The target was preprotein translocase subunit SecA from Legionellaceae.

Target sequence, possibly a single domain: MNDELDSKKMNEMDILRLFYDEMVAQGVTREQVFLSIEEEAAAKLSQKIKAPVSVEDAQKLADICIANEWLERTTADPNYKYLSLTENGLQIVLVNQYT

Starting minibinder sequence: SNLVFNPGELIVFLRIKRRILDAIIERLKELLREISGLWGRKEELQARAEYDGSALAEIKKTEREIDEKYAQIDALQAMLQAVVGLIGEAKANN

Predicted structure:
Amino acid sequence: MNDELDSKKMNEMDILRLFYDEMVAQGVTREQVFLSIEEEAAAKLSQKIKAPVSVEDAQKLADICIANEWLERTTADPNYKYLSLTENGLQIVLVNQYT
Amino acid sequence: SNLVFNPGELIVFLRIKRRILDAIIERLKELLREISGLWGRKEELQARAEYDGSALAEIKKTEREIDEKYAQIDALQAMLQAVVGLIGEAKANN
């Protein structure tokens, strides 16, 4: 029972949805949204999934998204500041919403 | 509340705020490109520092420039969120 409360409730789609939701809120295209996966993003994720979210866990999922080319870094600096949603990442989010 | 408009006024307000939002985004992109260039310079200086100690001062200068650009981006993001908030408030009130 308690094993279902671990990190498997949050996945990389939750990270991509942060970017998609911001894209819609700002009324802009995907390449015009820049989000840092840091304390504020972890707080937004926690609020959305109704469970605690650490920055470390959010950044691990962001790494998965970057490795899959769903997110990209906007500078050569290897951090989590101002990531951007790729065209592939947008397609993944849109497909996920229809299934 | 303060952001109540007739339909013509609302259209003008939203168009002005859209232009401001777009300008902020373009400046953010410019700063991000500048950071990428500075990071590349920092990597070159770090390699040079193995045989030229004068590179160490240049590394610290480059790091300060990167920090200054991140601070500018943070300020622009705060302004972006304020503009997005005004747009949302105007729509909710009208």

All structures and outcomes described here were computed rather than measured, and real binding may differ.

The first design carried S36->T/A57->E, in the binder's first and second helices respectively, and scored below the starting sequence. Neither binder could be placed reliably on the target, so no contact explained the difference. The start remained the current lead.

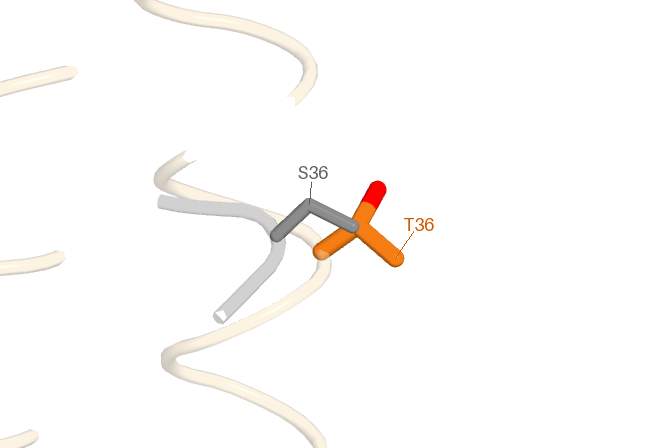
S36->T, with the old binder laid onto the new pose, the old side chain gray and the new one orange; target residues, blue in close-ups, are too distant to be drawn. These views use one predicted model apiece and draw its polar contacts as dashes; some don't hold up in repeat predictions, and the text doesn't count them.

For W39->V/L80->T, again a swap in each helix, the predicted effect was negative. Both swaps reduced hydrophobic surface, but the binding mode was still uncertain and the loss could not be traced to either.

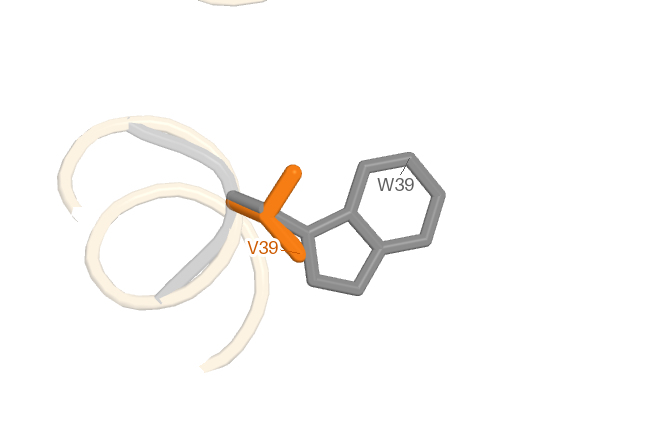
W39->V, with the old binder laid onto the new pose and no target residue near enough to draw.

S36->H, made alone, also underperformed in silico. An imidazole ring in place of the small serine side chain left the complex unresolved, and the cause of the decline was unclear.

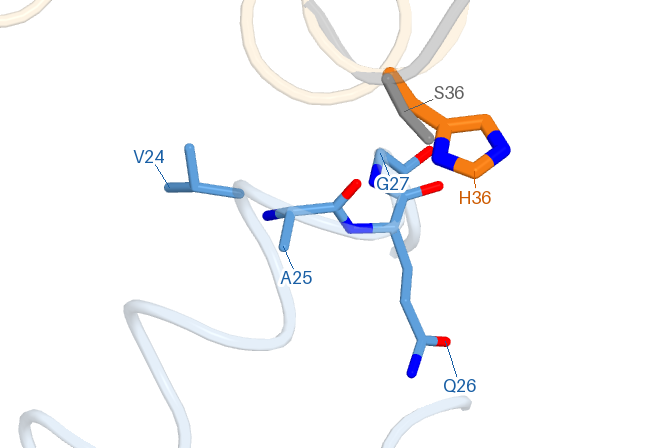
S36->H, with the old binder laid onto the new pose, beside target V24, A25, Q26 and G27.

G88->N, near the end of the second helix, was predicted to be advantageous and became the current lead. The binder now adopted a well-defined position, with N88 just grazing target A25. So slight a contact hardly explained the gain; replacing a flexible glycine may also have steadied the helix.

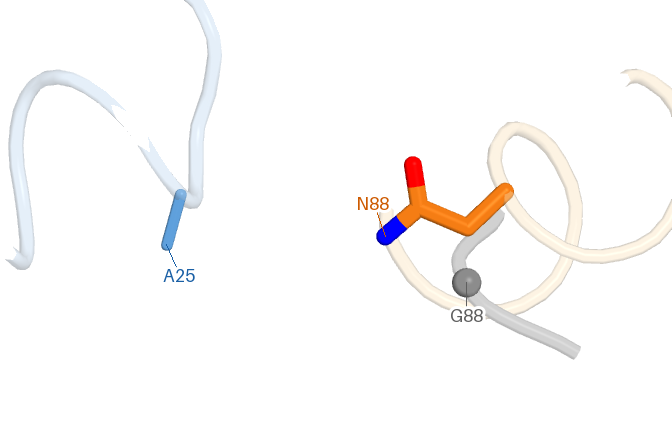
G88->N beside target A25.

The first-helix swap I35->Q scored below this new lead. I35 had rested against target T75, whereas the glutamine variant had no dependable placement. A nonpolar side chain probably suited the threonine's methyl group better than an amide did.

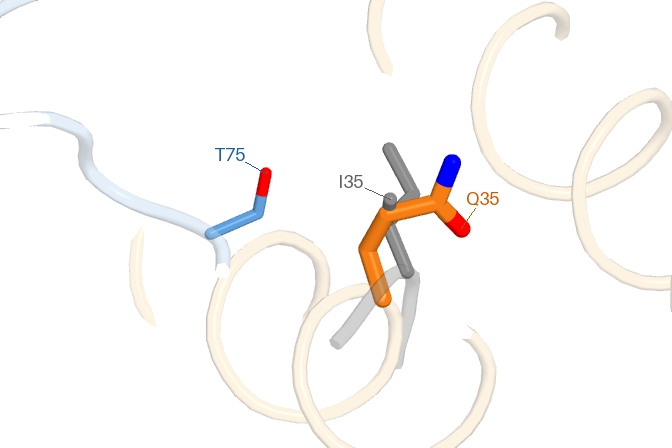
I35->Q beside target T75.

Earlier in the same helix, I25->N had a strongly negative predicted effect. The isoleucine had lain against target Q32, and with asparagine the model no longer settled on a binding mode. The short, polar side chain presumably could not cover the aliphatic part of Q32 in the same way.

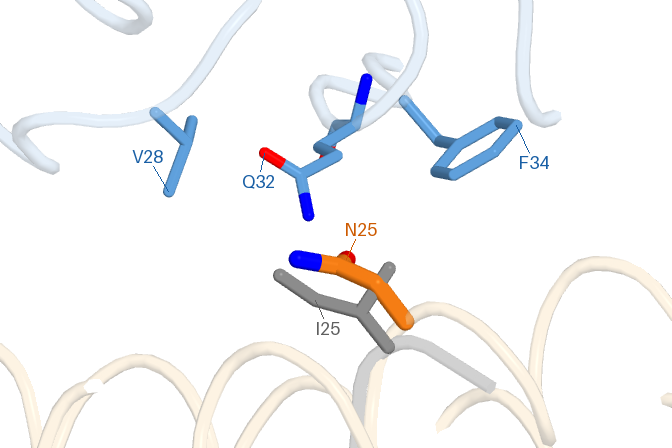
I25->N with target V28, Q32 and F34.

S36->D/E43->Y, both in the first helix, outperformed the current lead in silico by a wide margin, and both swaps were carried forward. D36 kept the hydrogen bond that serine had made to the backbone of target A76 and added contact with T75. Where E43 had lacked a consistent partner, Y43 lay against A76 and hydrogen-bonded to its backbone. A fuller hold on this target loop apparently outweighed the loss of a hydrogen bond from binder Y70 to target N79, although the contributions of the two swaps could not be separated.

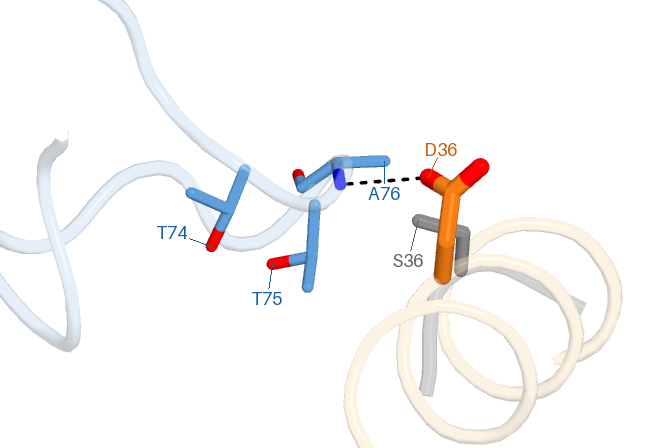
S36->D with target T74, T75 and A76.

The design carrying I35->F/D74->S was predicted to be severely damaged by the change. In the lead, I35 touched target T75 and D74, on the second helix, hydrogen-bonded to target Y82; the variant could not be positioned with confidence. The phenyl ring may have been too bulky, the serine too short to reach the tyrosine, or both.

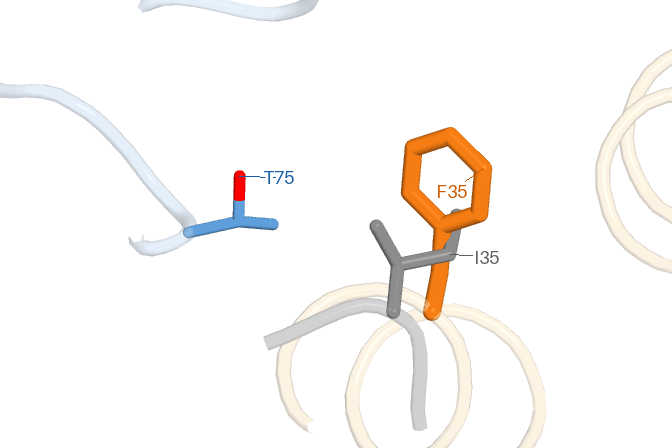
I35->F beside target T75, with the variant laid onto the earlier design's pose.

With L21->R in the first helix, the design scored above the current lead and replaced it. Leucine had only brushed target Q26 and V28. Arginine lay along V28 and donated hydrogen bonds to the backbone of Q26 and G27, while binder N88 gained a hydrogen bond to the backbone of target A25. Arginine seemed well matched to this spot, where a target helix gave way to a loop, since its long stem can cover a valine while its guanidinium group reaches exposed carbonyls.

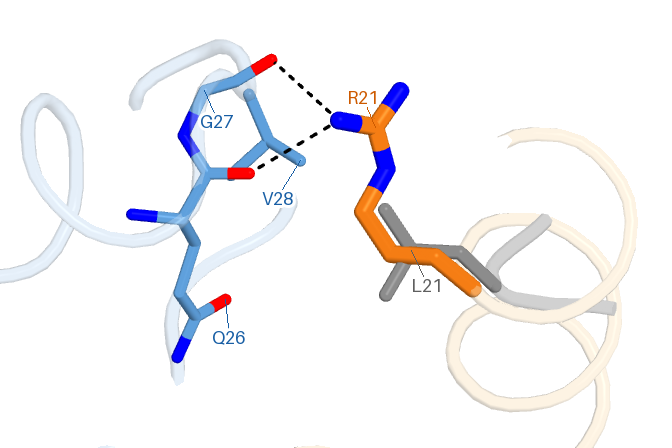
L21->R with target Q26, G27 and V28.

The predicted effect of I25->M was negative. Isoleucine had contacted target V28 and Q32; methionine kept Q32 but exchanged V28 for F34. One helical turn away, binder R21 lost its hold on V28 and its hydrogen bonds to Q26 and G27. Hydrophobicity alone therefore appeared insufficient at position 25, where isoleucine's compact shape may have helped to seat the neighbouring arginine.

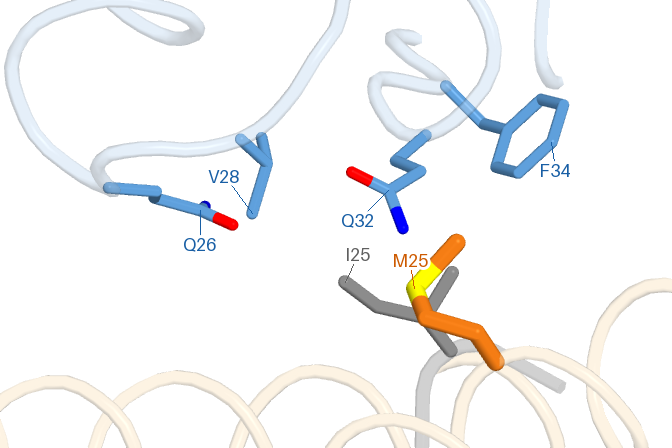
I25->M with target Q26, V28, Q32 and F34.

G40->I/Q77->P, in the first and second helices respectively, had a positive predicted effect and became the current lead. G40 had made no lasting contact, and I40 lightly touched target A76. P77 gave up glutamine's hydrogen bond to the backbone of target F34 and only skimmed Y82. Elsewhere, binder L28 gained contact with target F34, and binder L80 with target Q26. Proline usually strains a helix, but a small adjustment may here have brought these leucines closer to the target. Replacing the glycine could equally have helped, and neither swap was tested alone.

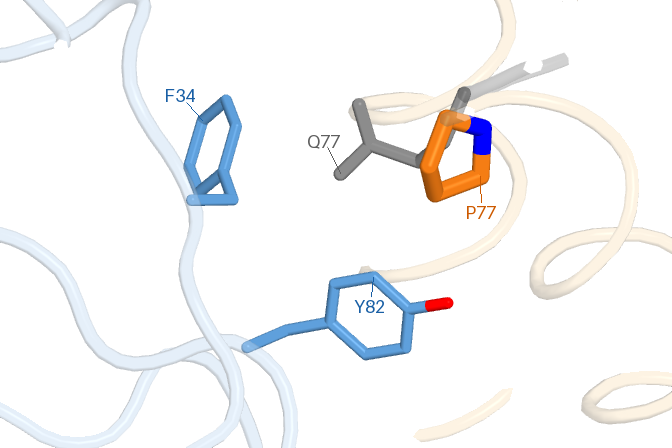
Q77->P with target F34 and Y82.

The first-helix pair I25->E/K29->L scored far below that lead. I25 had leaned on target Q32 and K29 on target F34, but neither replacement kept a stable contact. The binder shifted and R21 lost its interactions with target Q26, G27 and V28, for which a new hydrogen bond from binder W39 to target D77 did not compensate. A charge at position 25 and the removal of lysine's long stem from beside F34 were both plausible causes.

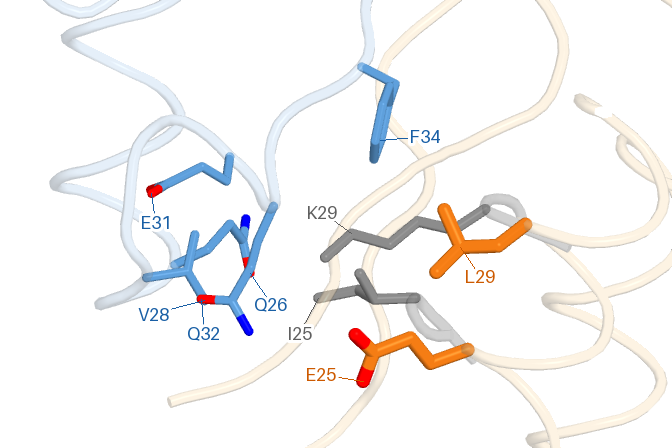
I25->E/K29->L with target Q26, V28, E31, Q32 and F34.

I25->R/L28->I was likewise predicted to be highly damaging. R25 still met target Q32, while I28 retained target F34 but lost the contact that leucine had made with Y82. The bond between binder W39 and target D77 appeared again. These modest changes did not fully explain so large a decline, which could have come from the charge at 25 or the altered branching at 28.

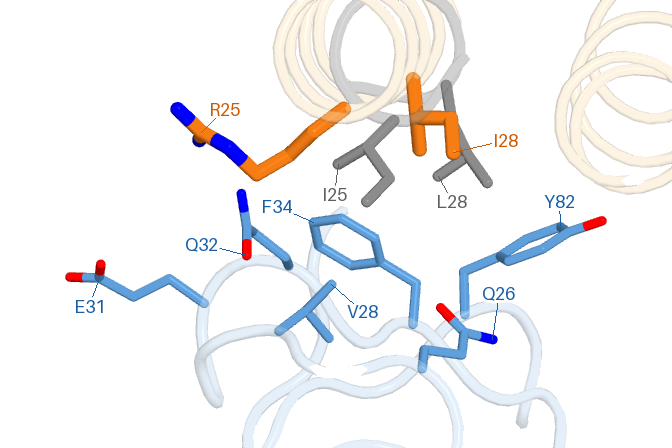
I25->R/L28->I with target Q26, V28, E31, Q32, F34 and Y82.

On the second helix, I73->F underperformed in silico. Isoleucine had sat against target Y82, and phenylalanine reached F34 as well. However, binder R21 lost its contact with target V28 and its hydrogen bond to Q26, suggesting that the larger ring was accommodated at the expense of the fit elsewhere.

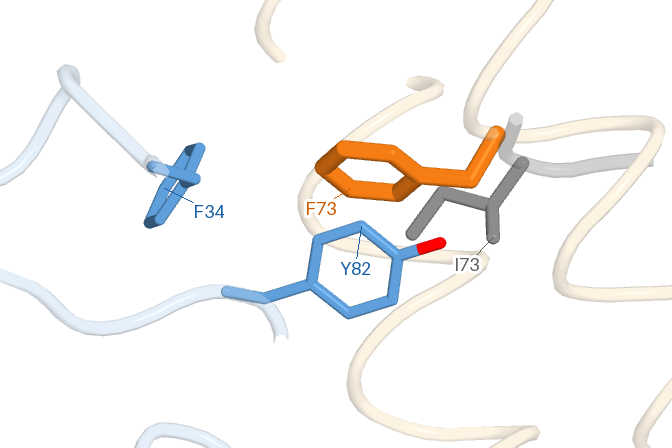
I73->F with target F34 and Y82.

I25->T scored below the current lead. Threonine preserved the contact with target Q32, and hydrogen bonds formed from binder D22 to Q32 and from binder W39 to target D77, but binder L80 came away from target Q26. Threonine shares isoleucine's branching with less nonpolar bulk, so the position appeared to need both properties.

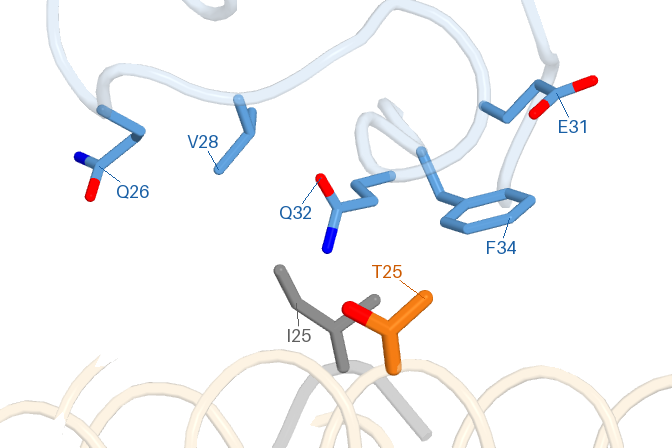
I25->T with target Q26, V28, E31, Q32 and F34.

For N88->H, the predicted effect was strongly negative. Asparagine's hydrogen bond to the backbone of target A25 disappeared, and histidine found no steady partner. Binder L80 and V84 both parted from target Q26, and binder R21 lost its bond to G27, although W39 again bonded to target D77. The small amide had probably helped to hold this end of the second helix against the target in a way the ring could not.

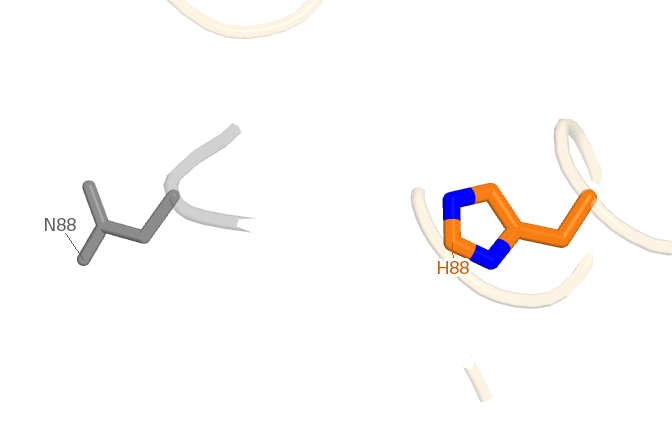
N88->H, with the old binder laid onto the new pose and no target residue within drawing range.

L80->Q, in the same helix, was predicted to be damaging. Leucine had pressed against target Q26, whereas glutamine made no persistent contact, and binder V84 also lost touch with Q26. The hydrogen bond from binder W39 to target D77 returned without rescuing the design. Despite its polar tip, Q26 seemed to be better served by nonpolar neighbours on this helix.

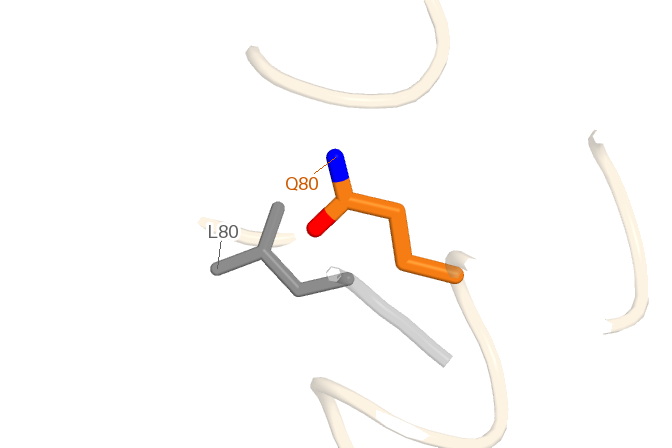
L80->Q, with the old binder laid onto the new pose and no target residue close enough to show.

The first-helix swap L32->W fell far below the current lead in silico. Tryptophan touched the same target residues as leucine, namely F34, T74, T75 and Y82. Yet binder L28 and K29 both lost F34, and binder R21 lost its hydrogen bond to target Q26. The indole was probably too large for a site that leucine already filled, and so displaced the surrounding contacts.

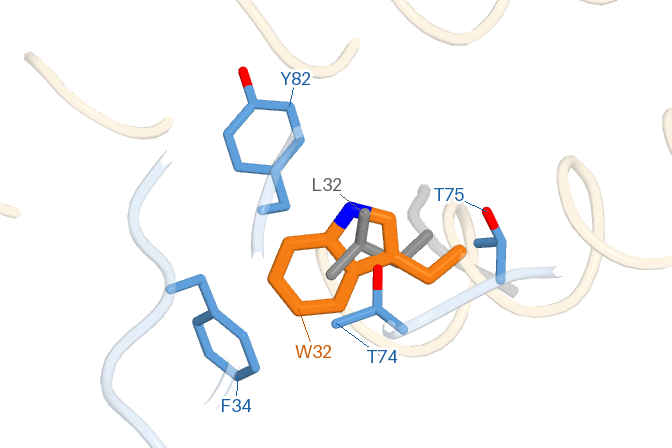
L32->W with target F34, T74, T75 and Y82.

The best design overall carried L21->R/S36->D/G40->I/E43->Y/Q77->P/G88->N. It scored far above the start, and its interface was predicted with confidence.

Its sequence was: SNLVFNPGELIVFLRIKRRIRDAIIERLKELLREIDGLWIRKYELQARAEYDGSALAEIKKTEREIDEKYAQIDALPAMLQAVVGLINEAKANN

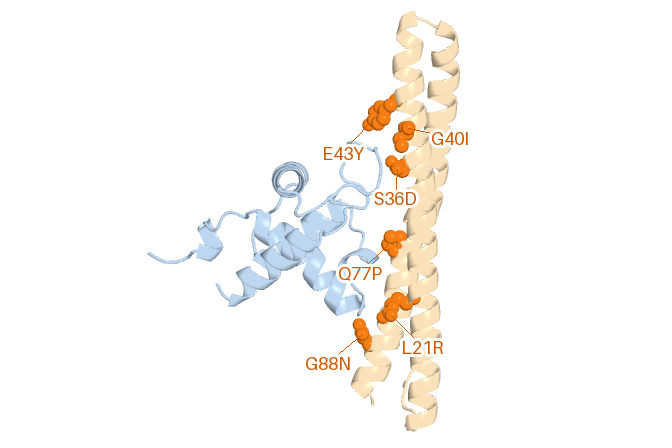
The whole final complex, with the target pale blue, the binder pale orange and the side chains that differ from the start as orange spheres.

Against this target, the predictions favored a closely fitted aliphatic centre flanked by hydrogen bonds to the target's backbone. At the centre, binder L28, L32, I73 and probably the stem of K29 covered the patch formed by target F34 and Y82. Binder D74 hydrogen-bonded to Y82, while binder Y70 lay against target K81 and Y82 and bonded to D77. On one flank, the target's A25 to V28 stretch was best met by a long hydrogen-bond donor at binder position 21, a small amide at 88 and nonpolar side chains at 80 and 84, with isoleucine at 25 against the nearby target Q32. On the other, binder I35, D36, W39 and Y43 covered the target loop from T75 to P78, with D36 and Y43 bonding to the backbone of A76. That pair was supported only in combination, as were I40 and P77.

The predictions disfavored aromatic bulk at binder positions 32 and 73, histidine at 88, glutamine at 35 or 80, and every design that replaced I25. Added contacts were a poor guide on their own, since the hydrogen bond from binder W39 to target D77 was gained only in designs that scored lower. The best predicted binding came from keeping the central packing intact while R21 and N88 remained bonded to the target's backbone.